User: The target is a DRBM domain-containing protein from Auriculariales: MSALDHWVMTLNNYFQTPGRRSTNELQWTETLAGATWTATVEVERVGSFRGTGASRKAAREMAAQAAYTWLTTDRRPA

The starting binder is a nanobody: QVQLVETGGGLVQPGGSLRLSCTASGFTFSNYYRTWYRQAPGKQRELVAVIFGDGLNTNYTDSVRGRFTISRDNTKNMVYLQMNSLKPEDTAVYYCNVQGRNSWGQGTQVTVSS

The predicted pose of the binder on its target:
């Protein structure tokens, strides 16, 4: 199973590392317009990330993927 | 095979603007996040901006936030960096990349000098 199936869990686990004690650093909002869910995760002191999808889960996964990717992107690649 | 070509660099005065373009050939990268990095002489290459495949999410390093805007055109497989309010410290070779792959183009030189 690839990490692509579990982005919300991956993001939560990122914040379980020492010095990142809980998911309290994350604030979720979700809205439904027509058949499209939009999920937004606000990552404390980092920014806001959005996802859309046909389900709440899909929208949350997209938002979490964007958040995790930003948090783990190599700032100074060789 | 992925090939990246950066264009749009040049010499500009402080406060000026430039628009960089990144052409990627060989594949369509609509699902991939795209990045701009820069490298000043004697320094490590550093992340400047990211735009995600969804087109909804972007982020920037603090030193360029509010001045630079990353965008993409998936129909042309293009990524752009609009650079406004340029400062001498923005002088660098600018590189685009795809999802952190270890494959780099030649870059495009941006020089901000009075």
């Amino acid at each position: 199973m690839s990490a692509l199936d579990h982005w919300v869990m991956t993001l939560n686990n990122y914040f379980q590392t020492p010095g990142r004690r809980s998911t309290n650093e994350l604030q979720w909002t979700e809205t439904l317009a027509g058949a499209t869910w939009t999920a937004t995760v606000e990552v404390e002191r980092v920014g806001s990330f959005r996802g859309t999808g046909a389900s709440r889960k899909a929208a949350r996964e997209m938002a979490a993927q964007a958040a995790y990717t930003w948090l783990t992107t190599d700032r100074r690649p060789a | 095979q992925v090939q990246l070509v950066e264009t749009g660099g040049g010499l500009v005065q402080p406060g000026g603007s430039l628009r960089l373009s990144c052409t990627a050939s060989g594949f369509t990268f609509s699902n991939y996040y795209r990045t701009w990095y820069r490298q000043a002489p004697g320094k490590q290459r550093e992340l400047v901006a990211v735009i995600f495949g969804d087109g909804l999410n972007t982020n920037y390093t603090d030193s360029v936030r509010g001045r630079f805007t990353i965008s993409r055109d998936n129909t042309k497989n293009m990524v752009y960096l609009q650079m406004n309010s340029l400062k001498p410290e923005d002088t660098a070779v600018y590189y685009c990349n795809v999802q952190g792959r270890n494959s780099w183009g030649q870059g495009t030189q941006v020089t901000v000098s009075s």

Where do they meet?

Expert: All structures here are predicted, and the binding outcomes are computed from them, not measured. Numbering runs sequentially along each chain.

The binder's CDR2 covers a target helix bearing Met62, Ala66, Thr69 and Trp70, and reaches Arg50 on a target strand. Binder Tyr33 also touches the helix. Framework residues, including binder Tyr37, Leu47 and Trp104, meet the target loop from Thr73 to Pro77.

User: Binder Tyr33 touches target Thr69, Asp54 touches target Met62, and Asn57 hydrogen-bonds to target Arg50's backbone. Is p.Tyr33His/p.Asp54Gly/p.Asn57His expected to keep, gain or lose binding?

Expert: Likely to lose binding, so the starting design remains the baseline. The variant has no reliable bound structure, and no substitution can be singled out.

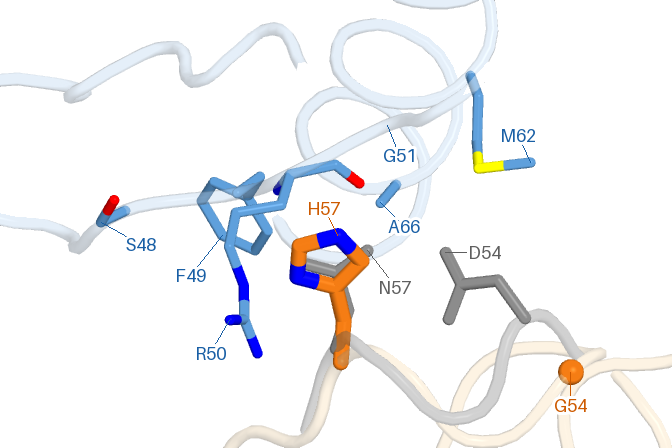
p.Asn57His and p.Asp54Gly near target Arg50 and Met62, with old side chains gray, new ones orange and target residues blue. Here and below, any dashes link polar atoms that lie close in one sampled model; a bond that most other predictions lack is treated as absent in the text.

User: Binder Phe52 rests on target Ala66, Thr69 and Trp70. If we make p.Phe52Leu, do we lose affinity?

Expert: Yes, predicted affinity falls. Leucine's placement is uncertain, but it probably cannot cover the helix as the broad ring does.

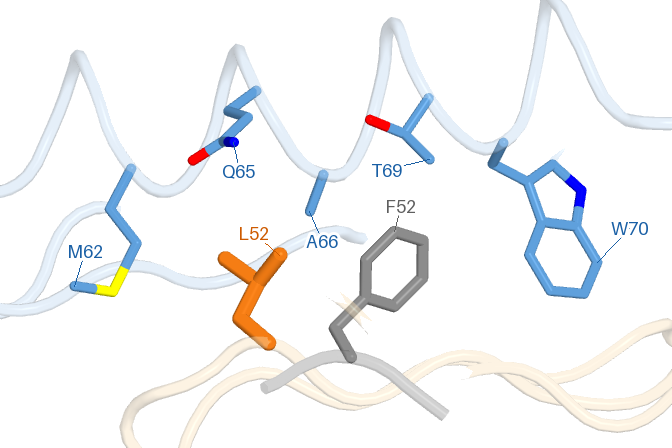
p.Phe52Leu beside target Ala66, Thr69 and Trp70.

User: Binder Val50 touches target Trp70, while Asn57 lies against target Arg50 and Ala66. Would p.Val50Leu/p.Asn57Asp help or hurt the interaction?

Expert: Hurt, by prediction, leaving no dependable docking. Aspartate lacks asparagine's side-chain hydrogen-bond donor, which may cost the link to the target backbone.

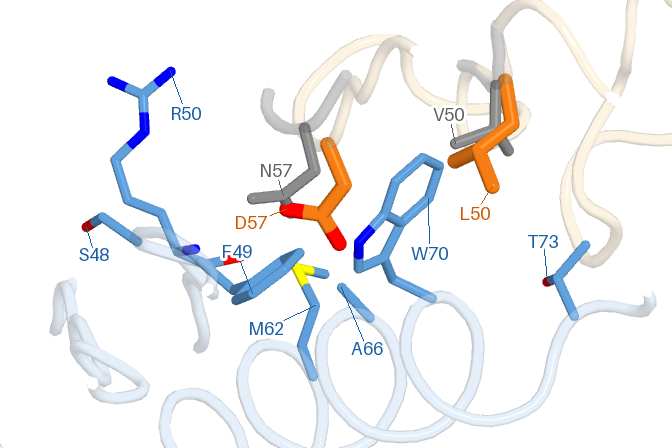
p.Val50Leu/p.Asn57Asp with target Arg50, Ala66 and Trp70.

User: Binder Leu56 meets target Arg50, and Asn59 meets target Trp70. Does p.Leu56Met/p.Asn59Asp weaken or strengthen the grip?

Expert: It weakens the modelled grip, and the new contacts are unclear. A negative charge against the target's tryptophan could be costly, though methionine may contribute too.

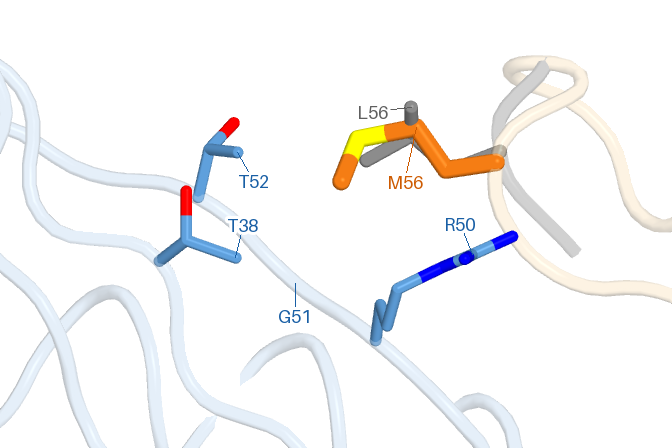
p.Leu56Met near target Arg50 and Thr52.

User: Would you expect p.Leu56Trp, at that same contact with target Arg50, to loosen the binder's hold?

Expert: Yes, the predicted hold loosens, with no settled arrangement. Tryptophan's double ring may be too bulky here.

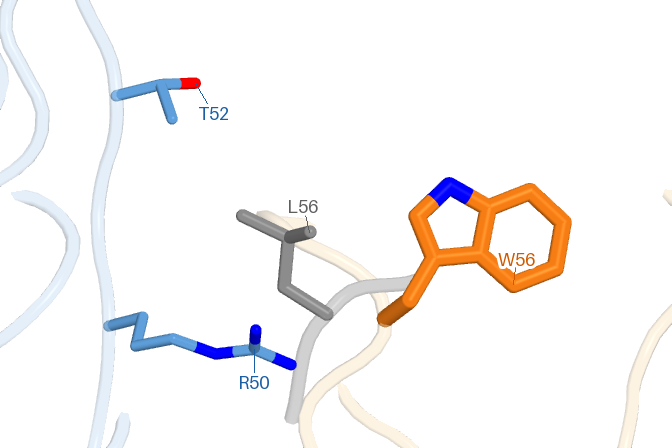
p.Leu56Trp beside target Arg50 and Thr52.

User: Binder Asp54 touches target Met62, and Asn57 bonds to the target strand. Should p.Asp54Glu/p.Asn57Asp keep, gain or lose binding?

Expert: Likely to lose it. No trustworthy complex emerges, but the missing amide at binder position 57 is again a plausible cause.

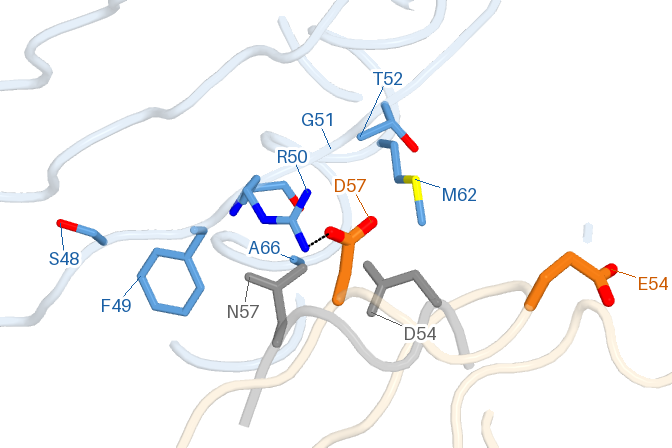
p.Asp54Glu/p.Asn57Asp with target Arg50, Met62 and Ala66.

User: Binder Gly53 and Arg101 lack steady target contacts, unlike Asn57 on the strand. If we make p.Gly53Pro/p.Asn57Ser/p.Arg101Tyr, do we lose affinity?

Expert: Yes, computed affinity falls, and the contacts are unresolved. Serine may be too short to reach the target backbone, or proline may distort CDR2.

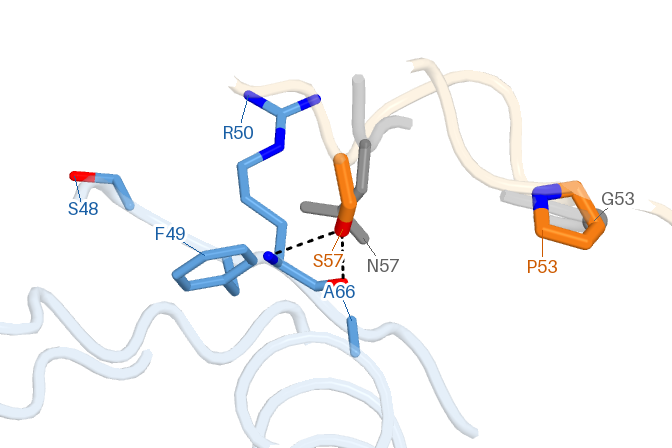
p.Gly53Pro and p.Asn57Ser near target Phe49, Arg50 and Ala66.

User: Binder Asn57 and Asn59 touch target Arg50 and Trp70, respectively. Would p.Asn57Phe/p.Asn59Tyr help or hurt?

Expert: It is predicted to hurt, and the binder cannot be placed reliably. The rings may crowd the interface, and phenylalanine cannot supply the amide's hydrogen bond.

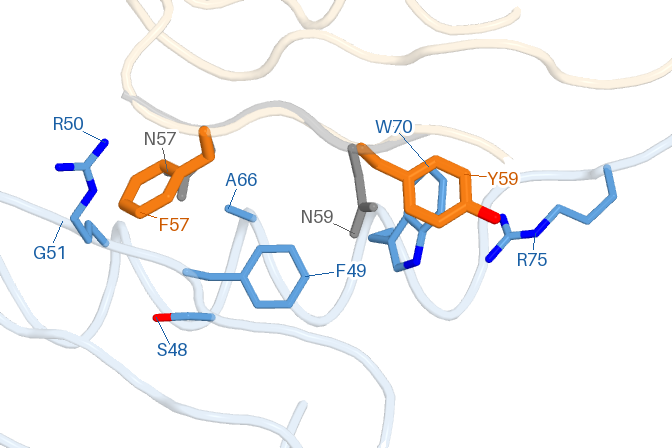
p.Asn57Phe/p.Asn59Tyr with target Phe49, Arg50 and Trp70.

User: Binder Val50 sits on target Trp70, and Asn57 on target Arg50. Does p.Val50Phe/p.Asn57Asp weaken or strengthen the grip?

Expert: It weakens the predicted grip, without a clear binding geometry. Losing the amide could explain this, so phenylalanine's own effect is unknown.

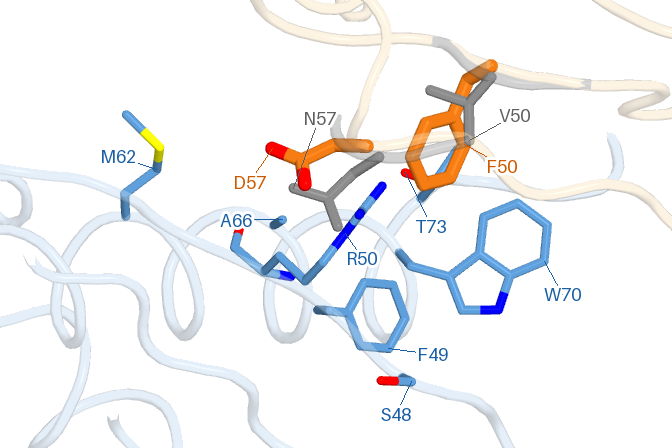
p.Val50Phe/p.Asn57Asp near target Arg50, Trp70 and Thr73.

User: Binder Val50, Asp54 and Leu56 touch target Trp70, Met62 and Arg50, respectively. Would you expect p.Val50Leu/p.Asp54Glu/p.Leu56Phe to loosen the hold?

Expert: No, the modelled hold tightens, and this becomes the baseline. Leu50 reaches target Thr73 as well as Trp70, Phe56 spans target Arg50 and Met62, and Glu54 only grazes that methionine. Binder Phe52 also picks up target Gln65. A flat ring suits both arginine's face and methionine's sulfur, so fuller packing may explain the gain, though no substitution is isolated.

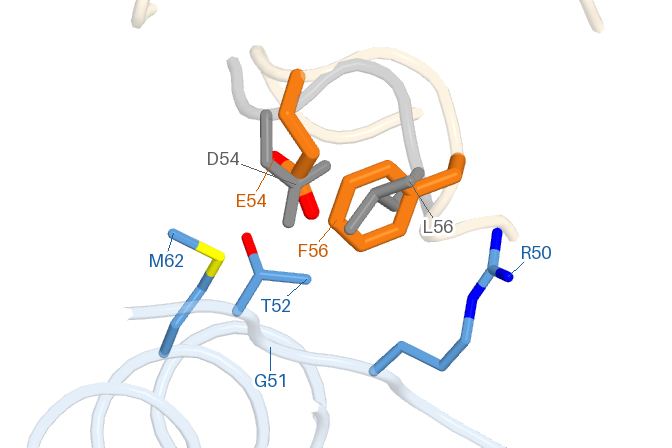
p.Leu56Phe and p.Asp54Glu beside target Arg50 and Met62.

User: Binder Tyr32 and Gly53 have no steady target partners. Is p.Tyr32Gln/p.Gly53Asp expected to keep, gain or lose binding?

Expert: Likely to gain binding, and both carry forward. Gln32 hydrogen-bonds to target Gln65, which binder Phe52 no longer touches, while Asp53 makes no lasting contact. The new bond may help, but so might an indirect effect of aspartate on CDR2.

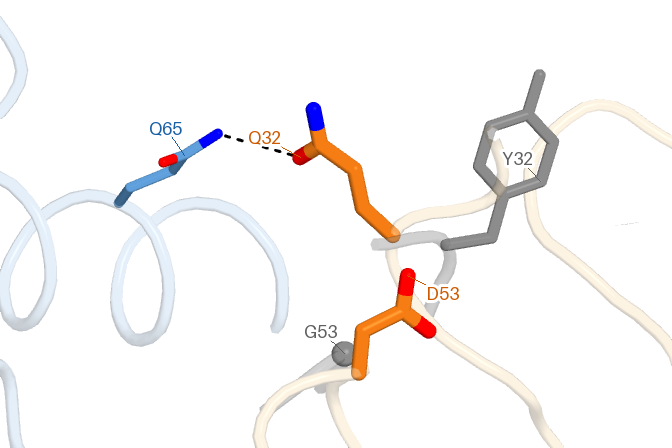
p.Tyr32Gln/p.Gly53Asp with target Gln65.

User: Binder Gln32 now bonds to target Gln65, while Gln99 in CDR3 has no steady contact. If we make p.Gln32Tyr/p.Gln99Asn, do we lose affinity?

Expert: No, we gain predicted affinity, and both join the baseline. Neither new residue holds onto the target, so contacts do not explain this. The glutamine's hydrogen bond appears dispensable.

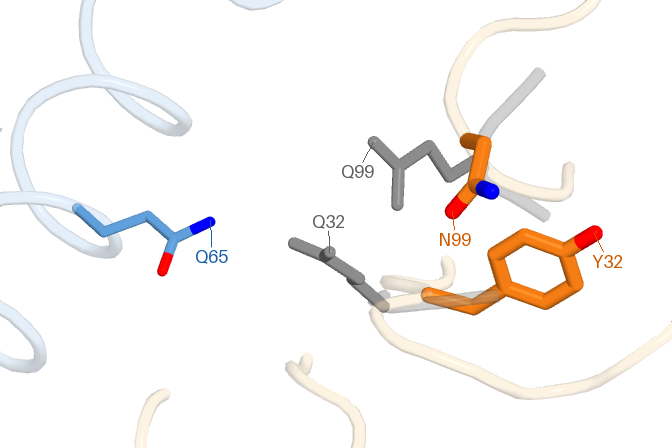
p.Gln32Tyr/p.Gln99Asn with target Gln65.

User: Binder Thr28 and Asn31 in CDR1 do not consistently touch the target. Would p.Thr28Asn/p.Asn31Asp help or hurt?

Expert: Help, by prediction, and both are kept. Neither gains a steady contact, but binder Tyr32 now leans on target Gln65, perhaps because CDR1 settles differently.

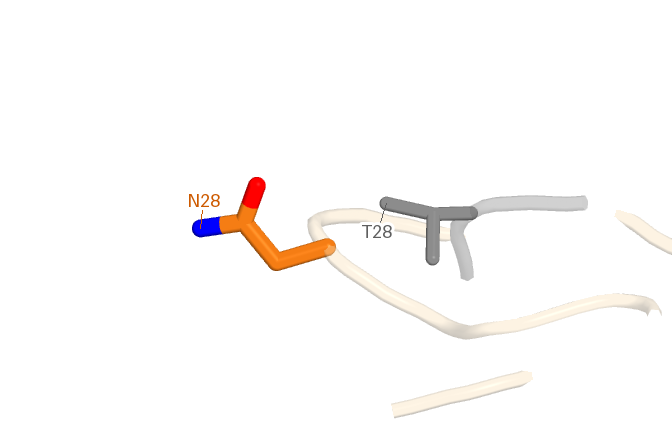
p.Thr28Asn, with no target residue close enough to draw.

User: Binder Leu50 touches target Trp70 and Thr73. Does p.Leu50Ile weaken or strengthen the grip?

Expert: It strengthens the computed grip and enters the baseline. Ile50 keeps target Trp70 but gives up Thr73. Branching nearer the backbone may fit the tryptophan better, with shape mattering more than reach.

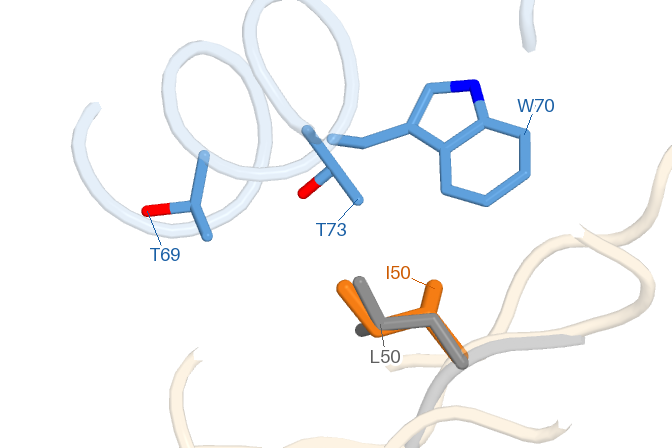
p.Leu50Ile beside target Thr69, Trp70 and Thr73.

User: Binder Tyr32 touches target Gln65, and Phe56 spans target Arg50 and Met62. Binder Asn57 nestles among target Phe49, Arg50 and Ala66, keeping its backbone bond. Would you expect p.Tyr32Met/p.Phe56Tyr/p.Asn57Glu to loosen the hold?

Expert: Yes, the predicted hold loosens greatly, and no convincing complex forms. Glutamate is longer than asparagine, charged and unable to donate that bond, making it a suspect, though the other substitutions may matter.

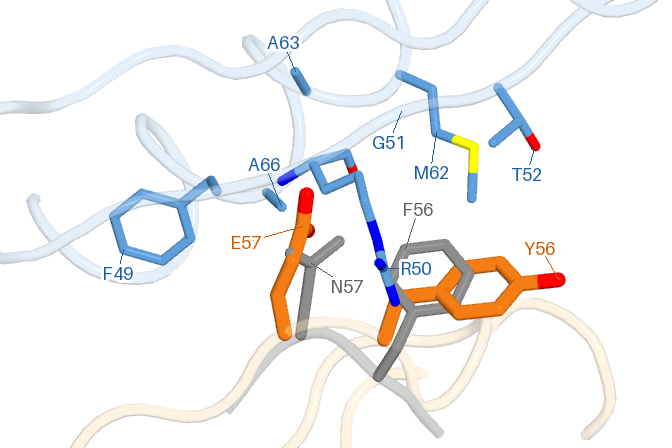
p.Asn57Glu and p.Phe56Tyr near target Phe49, Arg50 and Met62.

User: Binder Asn59 now bonds to target Val46's backbone and touches target Phe49 and Trp70. With Tyr32 and Phe56 placed as before, should p.Tyr32Arg/p.Phe56Gly/p.Asn59Ile keep, gain or lose binding?

Expert: Likely to lose a great deal. The new geometry is uncertain, but glycine removes the ring and isoleucine's side chain cannot hydrogen-bond, probably undoing both packing and polar anchoring.

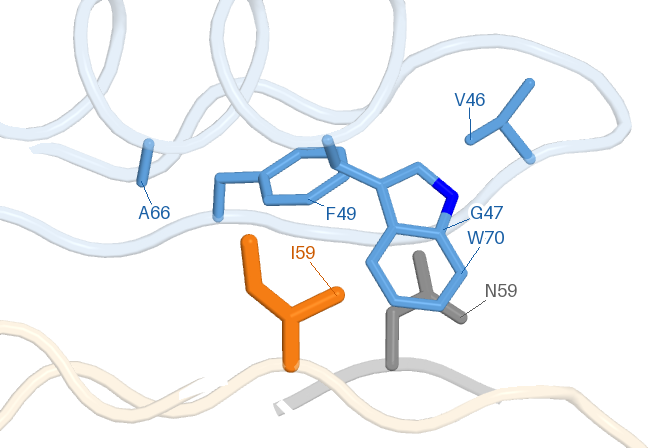
p.Asn59Ile with target Val46, Phe49 and Trp70.

User: Binder Tyr32 rests on target Gln65, and Thr35 just brushes target Thr73. If we make p.Tyr32Ile/p.Thr35Val, do we lose affinity?

Expert: Yes, modelled affinity falls. Ile32 scarcely reaches target Gln65, and Val35 has no steady contact. Thinner packing by CDR1 may be responsible.

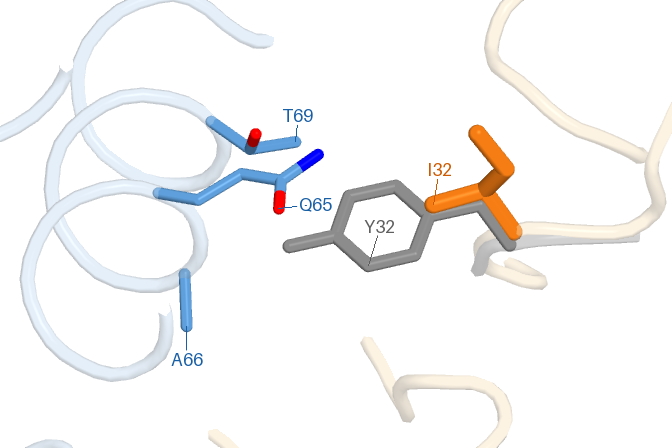
p.Tyr32Ile near target Gln65, Ala66 and Thr69.

User: Binder Phe56 covers target Arg50 and Met62, beside Asn57's bond to the strand. Would p.Phe56Leu/p.Asn57Glu help or hurt?

Expert: It is predicted to hurt badly, leaving the docking unresolved. The starting binder docks with Leu56, so glutamate seems the likelier cause.

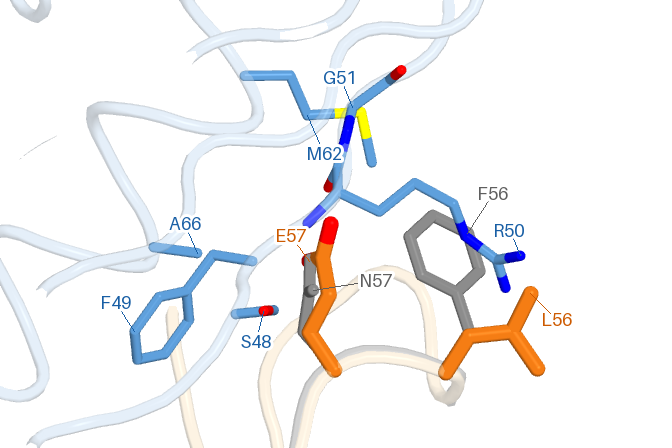
p.Phe56Leu/p.Asn57Glu with target Phe49, Arg50 and Met62.

User: Binder Tyr32 meets target Gln65, and Asn59 bonds to target Val46's backbone. Does p.Tyr32Asp/p.Asn59Lys weaken or strengthen the grip?

Expert: It weakens the predicted grip. Asp32 has no steady contact, while Lys59 lies along target Gly47, Phe49 and Trp70 and bonds to target Ser48's backbone. That new bond may not repay the loss of the old one and of the tyrosine's packing.

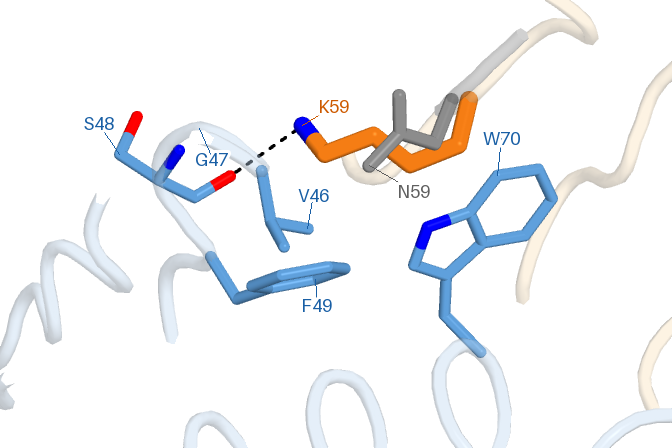
p.Asn59Lys beside target Val46, Ser48, Phe49 and Trp70.

User: Which design is best overall?

Expert: The baseline reached with p.Leu50Ile: QVQLVETGGGLVQPGGSLRLSCTASGFNFSDYYRTWYRQAPGKQRELVAIIFDEGFNTNYTDSVRGRFTISRDNTKNMVYLQMNSLKPEDTAVYYCNVNGRNSWGQGTQVTVSS

Relative to the start, it carries p.Thr28Asn/p.Asn31Asp/p.Val50Ile/p.Gly53Asp/p.Asp54Glu/p.Leu56Phe/p.Gln99Asn. Its predicted binding is far better, and its interface is confidently modelled.

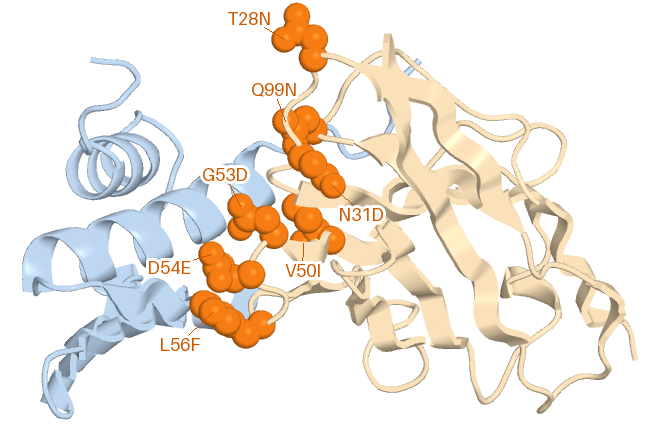
The final complex, with the target pale blue, the binder pale orange and side chains that differ from the start as orange spheres.

User: What does this target want from a binder?

Expert: The predictions favor a CDR2 that combines hydrophobic packing with small amides. For packing, that means binder Ile50 on target Trp70, aromatic Phe52 on target Ala66 and Thr69, and Phe56 across target Arg50 and Met62. Binder Asn57 and Asn59 supply hydrogen bonds to the target backbone at Arg50 and Val46.

Around this core, binder Tyr32 and Tyr33 rest on the target helix. Binder Tyr37, Gln44, Leu47 and Trp104 hold the target loop, though no variant probes them.

The predictions disfavor leucine at binder position 52 and tryptophan at 56. Every variant replacing binder Asn57 or Asn59 also fares worse. Those substitutions always come with others, but the pattern favors keeping both amides and avoiding charge or bulk there.